Student: A glutamate sits on an acidic helix in the middle of this binding site, on a polymerase nucleotidyl transferase domain-containing protein. The binder is an antibody Fv, numbered sequentially along each chain.

The target sequence is: MIDLPQEQLETVRRILSGHVHGAEIRVFGSRVQGNAKPWSDLDLVIIGNKKLELGALGDLREAFEESDLPIRIDVLDWHSISSEFRKVIQARFELL

The starting design is: VH: EVQLVQSGAEVKKPGASVKVSCKASGYTFTLSNIHWVRQAPGQGLEWIGYIDPEDGDTTYARKFQGRVTMTADTSTSTVYMELSSLRSEDTAVYYCARQKRYSFGKLRYWGQGTLVTVSS VL: DVQVTQSPSSLSASVGDRVTITCRSSQSLQNYKGIKYLSWYLHKPGKAPQLLIYEGSYWASGVPDRFSGSGSGTDFTLTISSLQPEDFATYYCQQGLNDILTFGQGTKVEIK

Modelled complex:
Amino acid sequence: MIDLPQEQLETVRRILSGHVHGAEIRVFGSRVQGNAKPWSDLDLVIIGNKKLELGALGDLREAFEESDLPIRIDVLDWHSISSEFRKVIQARFELL
Amino acid sequence: EVQLVQSGAEVKKPGASVKVSCKASGYTFTLSNIHWVRQAPGQGLEWIGYIDPEDGDTTYARKFQGRVTMTADTSTSTVYMELSSLRSEDTAVYYCARQKRYSFGKLRYWGQGTLVTVSS
Amino acid sequence: DVQVTQSPSSLSASVGDRVTITCRSSQSLQNYKGIKYLSWYLHKPGKAPQLLIYEGSYWASGVPDRFSGSGSGTDFTLTISSLQPEDFATYYCQQGLNDILTFGQGTKVEIK
Repeated sequence: MIDLPQEQLETVRRILSGHVHGAEIRVFGSRVQGNAKPWSDLDLVIIGNKKLELGALGDLREAFEESDLPIRIDVLDWHSISSEFRKVIQARFELL
Repeated sequence: EVQLVQSGAEVKKPGASVKVSCKASGYTFTLSNIHWVRQAPGQGLEWIGYIDPEDGDTTYARKFQGRVTMTADTSTSTVYMELSSLRSEDTAVYYCARQKRYSFGKLRYWGQGTLVTVSS
Repeated sequence: DVQVTQSPSSLSASVGDRVTITCRSSQSLQNYKGIKYLSWYLHKPGKAPQLLIYEGSYWASGVPDRFSGSGSGTDFTLTISSLQPEDFATYYCQQGLNDILTFGQGTKVEIK
């Protein structure tokens, strides 16, 4: 269960659907661990076939910035993070 | 469309105060911090501080503590920066800039700048 | 306080040249998730600063792809792969750890 108000989660899904196709998207961090605060980030990782172009990932991050979401949306590319951090995400996540 | 529109140029004498306004539009005013940055002639960009319009909390650079006050009026979506005890070295263009709260300190949207001239 | 120092302070180059500007921080600007609190700006006289690169390497909207950012930890680089006449400007790096901002001293890029 992702600990985020339904309206905010729907906004996140809408923005993602406009920018990312054919990739698995995982939520990790406090919003799936049961210890989120109202101001906690929403932590996302995108797992596509290959590393996203920096322009595409930048456009997605700006779309989140331009939205009325009241929290930070951290968007990571699976292919750009350390193996150690991948293990952290694999230990506990929810599919988006 | 996000816009930050600043008040017009000011000419002040040393020892006076100046109050510059920054009117925001195109986004939810209380979800973003407003930073102030200045540039004196021949100098680089210098951060002054920011205000969170939601609760009025401010953070000022050490250099300006005691001389700067930032306020926000949510009814008009306007932020004010007041600088007191002006000196000639305070002559600069003053910018407001928007940071969405909790975004990594980046400033994507800027006002047009306000020239403040301090001369006797 | 986090300090950032740019190098060089100025340079002259011709249209078509590759230009590299460096920014060094007094402490790491990278968090445990790998997020980098470093942005690059372009500033021309009479205009507001323009965000070019954020989080070390991501393009702001509308920025030409000849601009690129790289680096990690304490050392960051802005590269202009093929200098154009409109790139004559002063460039600033800016750190944003803990929402306390520090700008580098600036690098003035002059067209020969």

Tutor: The structures and binding effects here are all model predictions, so experiments might show something different. Each candidate is compared with the baseline, the best design so far.

Student: Light-chain Y32 has no consistent contact with the target. Does Y32→Q improve or worsen binding?

Tutor: Neither; it looks neutral in the prediction, and the baseline stays. The glutamine cannot be placed reliably, but there may be little to lose here.

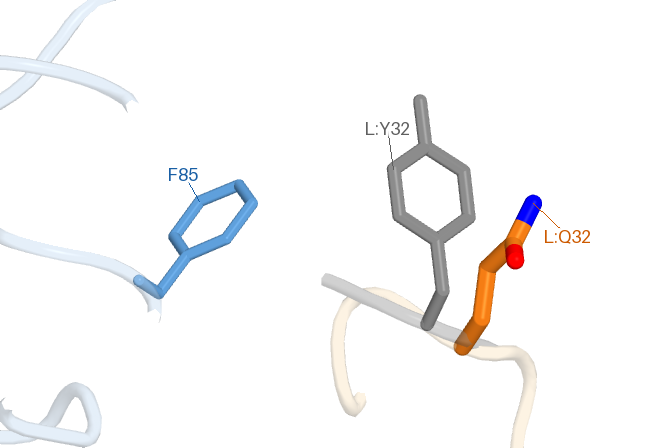
Light-chain Y32→Q is shown with target F85, with the old side chain gray, the new one orange and target residues blue. Throughout, dashed lines are the polar contacts of just the one model drawn; only those that persist from model to model count as bonds in the text.

Student: Heavy-chain L31 rests against target D68. What is your best estimate for L31→V?

Tutor: It weakens binding, by this estimate. The new contacts are uncertain, though the shorter valine may not reach that target loop.

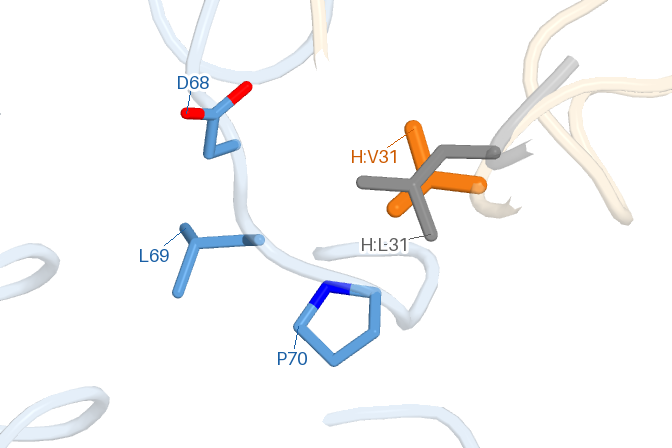
Heavy-chain L31→V is shown with target D68, L69 and P70.

Student: Heavy-chain R108 forms a salt bridge with target E62. Light-chain Y58 lies against target L54, L57, G58 and R61, and hydrogen-bonds to R61. How does heavy-chain R108→Q + light-chain Y58→V alter recognition?

Tutor: Predicted recognition worsens. No dependable structure emerges, and the cause could be the lost charge, the lost ring or both.

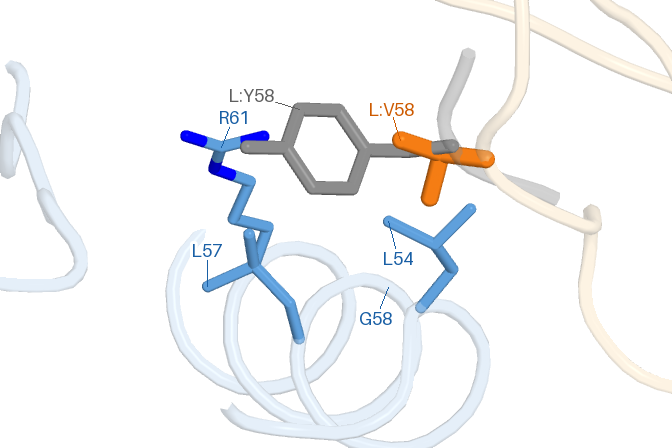
Light-chain Y58→V is shown with target L54, L57, G58 and R61.

Student: Heavy-chain S103 hydrogen-bonds to target E65, that central glutamate. Briefly: S103→D and binding?

Tutor: It impairs predicted binding. The geometry is unresolved, but an aspartate beside a glutamate probably brings repulsion.

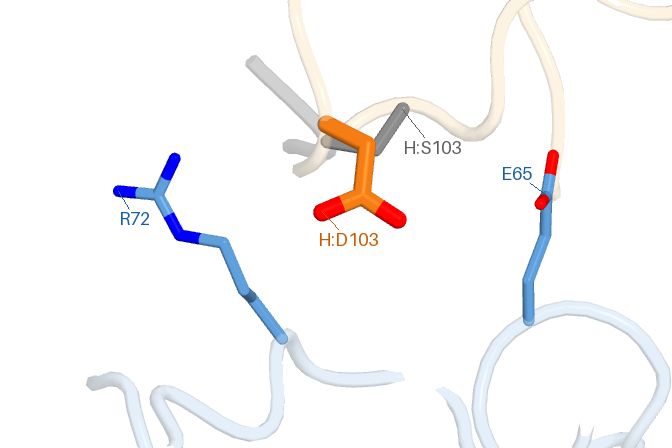
Heavy-chain S103→D is shown with target E65 and R72.

Student: Starting from the same serine and its bond to target E65, how would binding shift with heavy-chain S103→Y?

Tutor: It is predicted to strengthen greatly, and this becomes the baseline. The tyrosine lies against target E65 and R72 and hydrogen-bonds to the backbone of target I73. Its ring likely fills space that serine cannot, while carrying a hydroxyl out to the strand. Heavy-chain Y102 also gains contact with target I71, although heavy-chain F104 leaves target R72 and light-chain Y58 leaves target G58.

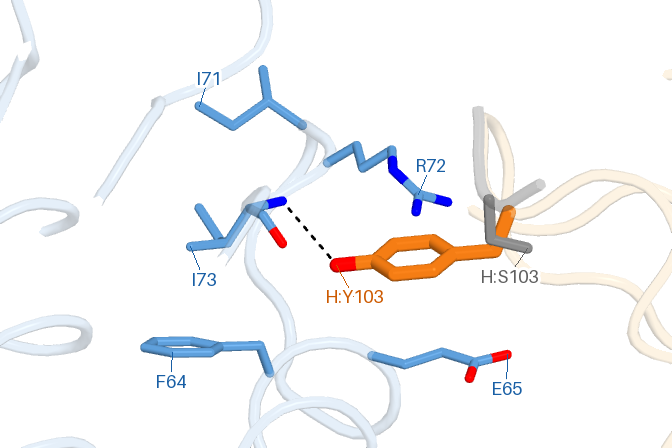
Heavy-chain S103→Y is shown with target E65, R72 and I73.

Student: With heavy-chain Y103 making those contacts, and light-chain Y58 still on target L54, L57 and R61, what's the verdict on heavy-chain Y103→F + light-chain Y58→I?

Tutor: Unfavorable: much weaker predicted binding, with no trustworthy structure. Phenylalanine lacks the hydroxyl that bonds to target I73, and isoleucine lacks a broad ring to lay on the helix. Either could be responsible.

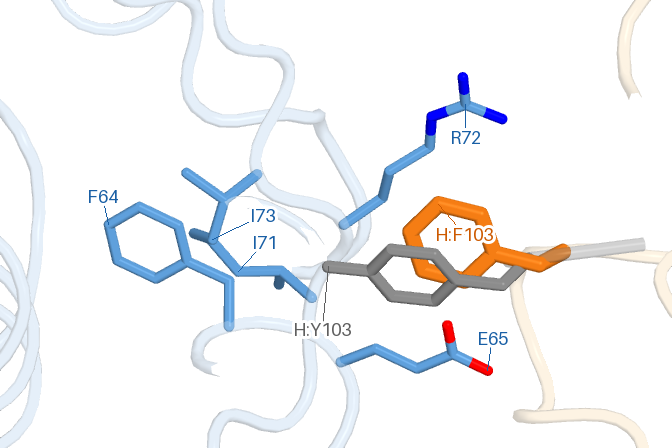
Heavy-chain Y103→F is shown with target E65, R72 and I73.

Student: Heavy-chain R108 pairs with target E62. Can you tell me whether R108→V alone improves or worsens binding?

Tutor: It worsens predicted binding sharply. Valine only grazes target E65, and heavy-chain L31 loses a contact with target P70. This acidic helix seems to favor a long, positive side chain here.

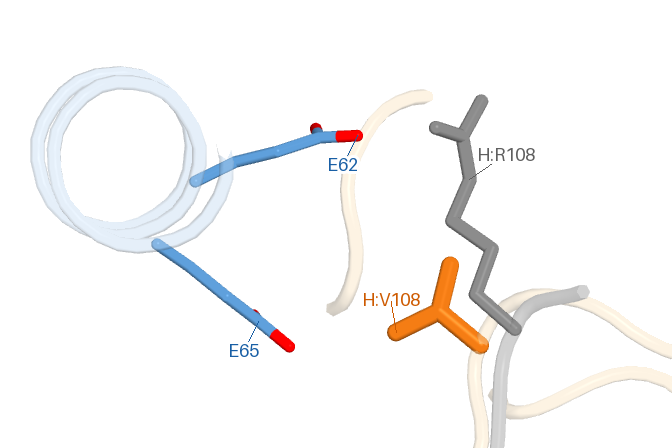
Heavy-chain R108→V is shown with target E62 and E65.

Student: Heavy-chain K100 leans on target E65 and hydrogen-bonds to the target backbone at E65, S67 and L69. Does K100→R strengthen, weaken or preserve binding?

Tutor: It weakens it, by this estimate. Arginine keeps those contacts except the bond to target L69. Heavy-chain L31 also loses target P70 and light-chain K33 loses its salt bridge to target D43, while light-chain S61 gains packing against target E62. Lysine's compact tip probably fits the cluster of backbone carbonyls better than arginine's wide, flat one.

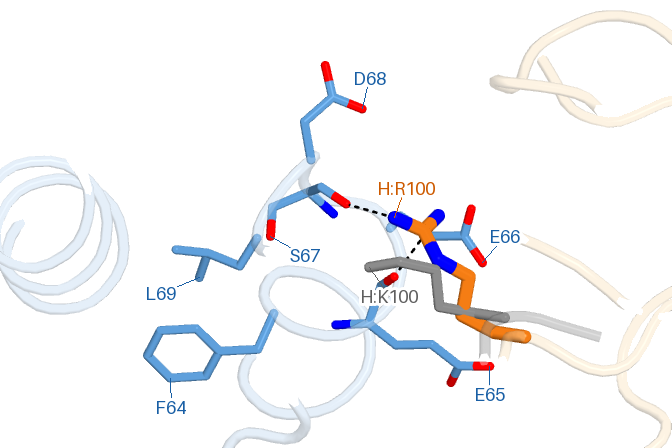
Heavy-chain K100→R is shown with target E65, S67 and L69.

Student: Heavy-chain Y103 spans target E65, R72 and I73, and heavy-chain Y109 sits against target E66. How does Y103→T + Y109→S alter recognition?

Tutor: Modelled recognition worsens greatly. Threonine touches only target E65, serine makes no lasting contact, and heavy-chain Y102 loses target I71. The small side chains likely leave gaps, but their effects cannot be separated.

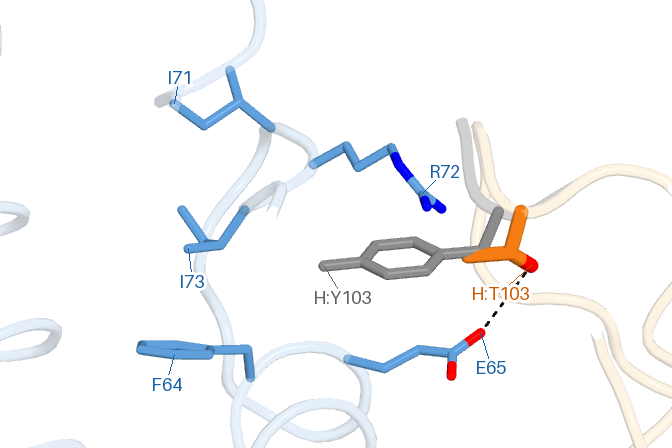
Heavy-chain Y103→T is shown with target E65, R72 and I73.

Student: Take that tyrosine on target E65, R72 and I73 by itself. Heavy-chain Y103→L and binding?

Tutor: It severely impairs predicted binding. Leucine still meets target E65 and R72, but the bond to I73 is gone. Heavy-chain Y102 gains target R72, and heavy-chain L31 loses target P70. Hydrophobic bulk apparently cannot replace the ring and hydroxyl together.

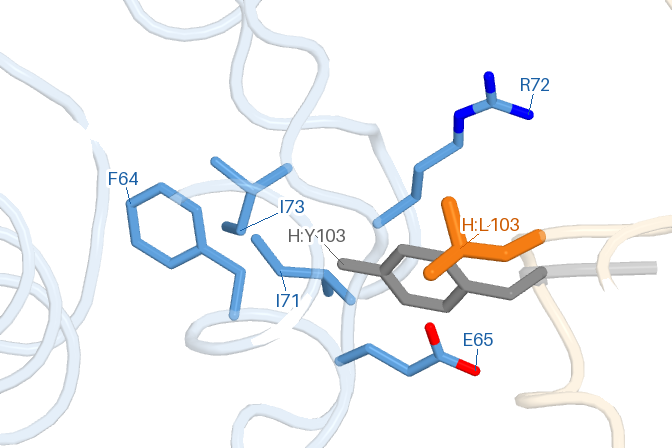
Heavy-chain Y103→L is shown with target E65, R72 and I73.

Student: Light-chain K33 forms salt bridges with target D41, D43 and D74. How would binding shift with K33→H?

Tutor: It is expected to weaken. Histidine finds no stable partner, and heavy-chain Y102 loses target I71, though light-chain S61 gains packing against target E62. Shorter and mostly uncharged, histidine is probably a poor match for the aspartate cluster.

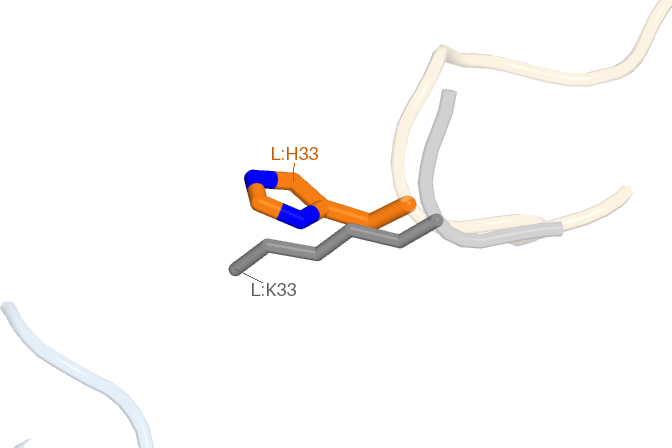
Light-chain K33→H is shown with the old binder laid onto the new pose and no target residue close enough to draw.

Student: Heavy-chain F104 now has no persistent target contact, and light-chain I35 only brushes target R72 and D74. What's the verdict on heavy-chain F104→S + light-chain I35→E?

Tutor: Favorable: stronger predicted binding, so both mutations enter the baseline. The serine has no regular target partner either. The glutamate forms a salt bridge with target R72, though it sits near the like charge of target D74. A polar residue may suit this charged patch better than isoleucine, but neither mutation can take the credit alone.

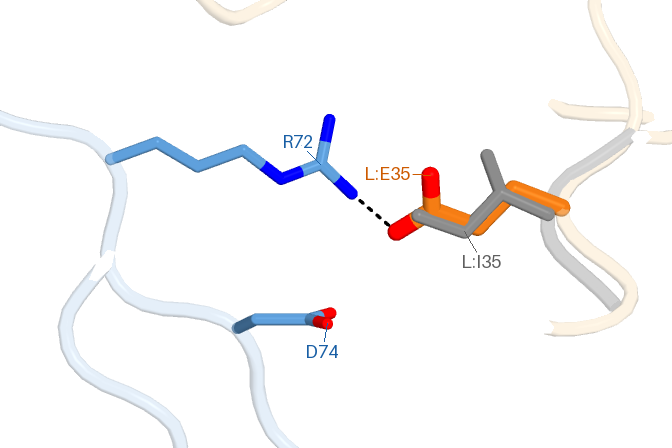
Light-chain I35→E is shown with target R72 and D74.

Student: Heavy-chain R98 forms a salt bridge with target E66, and heavy-chain R108 now pairs with target E62 and E66. How does R98→D + R108→K alter recognition?

Tutor: Predicted recognition is far worse. Lysine keeps the arginine's salt bridges, while aspartate holds no contact. Heavy-chain Y102 loses target I71, and light-chain Y54 and Y58 lose target E62 and L57, respectively. Reversing a charge near target E66 is the likelier cause, although this candidate does not isolate it.

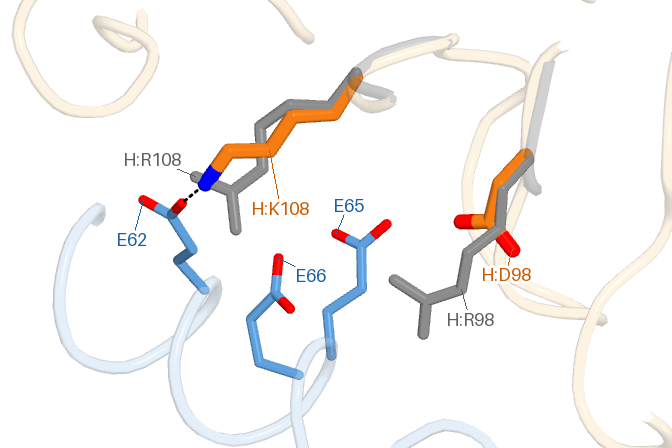
Heavy-chain R98→D + R108→K is shown with target E62, E65 and E66.

Student: Light-chain E35 pairs with target R72 and lies near target D74. Does E35→Q improve or worsen binding?

Tutor: Neither; the prediction is about the same, so the baseline keeps glutamate. Glutamine hydrogen-bonds to target D74, and light-chain Y54 loses contact with target E62. The new bond and relief from repulsion may offset the lost salt bridge.

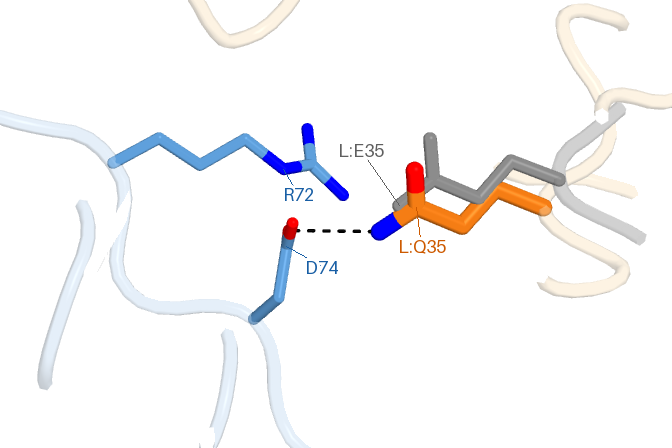
Light-chain E35→Q is shown with target R72 and D74.

Student: Heavy-chain K100 still bonds to the target backbone at E65, S67 and L69. What is your estimate for K100→Y?

Tutor: It weakens binding greatly, by this estimate. Tyrosine rests on target E65 but keeps only the backbone bond to L69. Heavy-chain Y102 leaves target W39 and gains contacts with target P70 and R72. As with arginine, a bulkier end seems unable to satisfy these carbonyls, and here the charge is lost too.

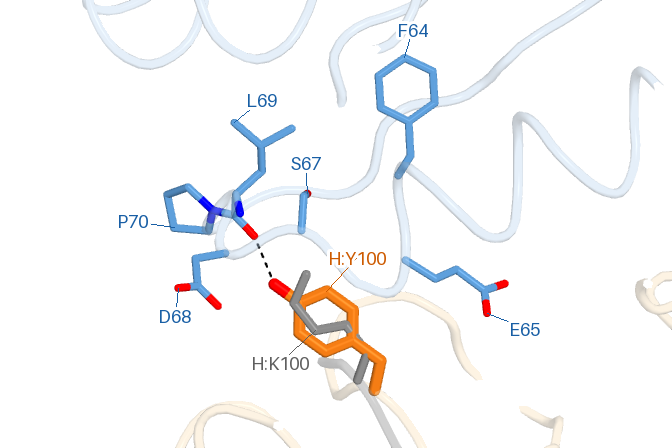
Heavy-chain K100→Y is shown with target E65, S67, L69 and P70.

Student: Heavy-chain K106 lies against target E65 and forms a salt bridge with it. Briefly: K106→H and binding?

Tutor: It improves predicted binding and joins the baseline. Histidine stays against target E65 and hydrogen-bonds to it, while light-chain Y54 loses contact with target E62. The ring may fit more snugly, but the contacts do not clearly explain the gain.

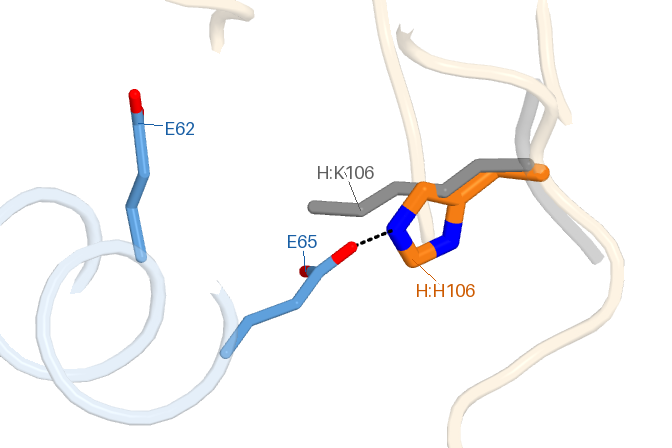
Heavy-chain K106→H is shown with target E62 and E65.

Student: Which design ranks best overall?

Tutor: The one carrying heavy-chain S103→Y + F104→S + K106→H and light-chain I35→E. Its predicted binding is far better than the starting design's, and its interface is modelled with confidence.

Its sequence is: VH: EVQLVQSGAEVKKPGASVKVSCKASGYTFTLSNIHWVRQAPGQGLEWIGYIDPEDGDTTYARKFQGRVTMTADTSTSTVYMELSSLRSEDTAVYYCARQKRYYSGHLRYWGQGTLVTVSS VL: DVQVTQSPSSLSASVGDRVTITCRSSQSLQNYKGEKYLSWYLHKPGKAPQLLIYEGSYWASGVPDRFSGSGSGTDFTLTISSLQPEDFATYYCQQGLNDILTFGQGTKVEIK

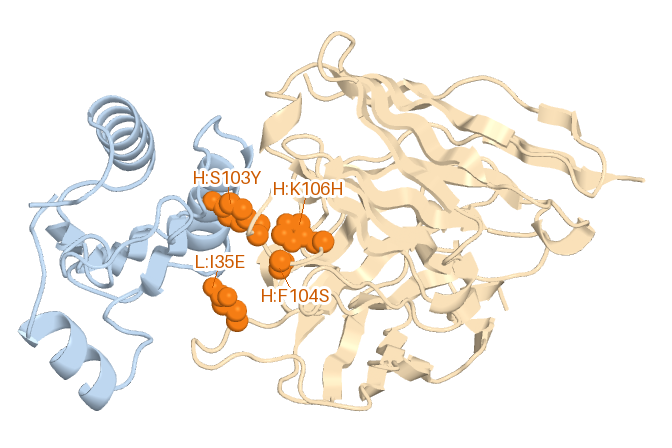
The whole final complex is shown with the target pale blue, the binder pale orange and the side chains that differ from the start as orange spheres.

Student: What does this target want from a binder?

Tutor: The predictions favor a close fit around target E65. That means tyrosine at heavy-chain 103 to reach the backbone of target I73, lysine at heavy-chain 100 for the backbone carbonyls, and histidine at heavy-chain 106.

They also favor positive charges facing the acidic patches: arginine at heavy-chain 108, and probably 98, for the helix glutamates, and lysine at light-chain 33 for target D41, D43 and D74. At light-chain 35, glutamate and glutamine do about equally well. Light-chain Y58 and W59 and heavy-chain Y109 lay aromatic rings along the helix, though their individual contributions are not isolated.

The predictions argue against acidic residues facing target E65 or E66, and against shortening side chains that already make contact, such as heavy-chain L31 and Y103. They also caution against choosing by charge alone, since arginine at heavy-chain 100 keeps the charge and still ranks below lysine.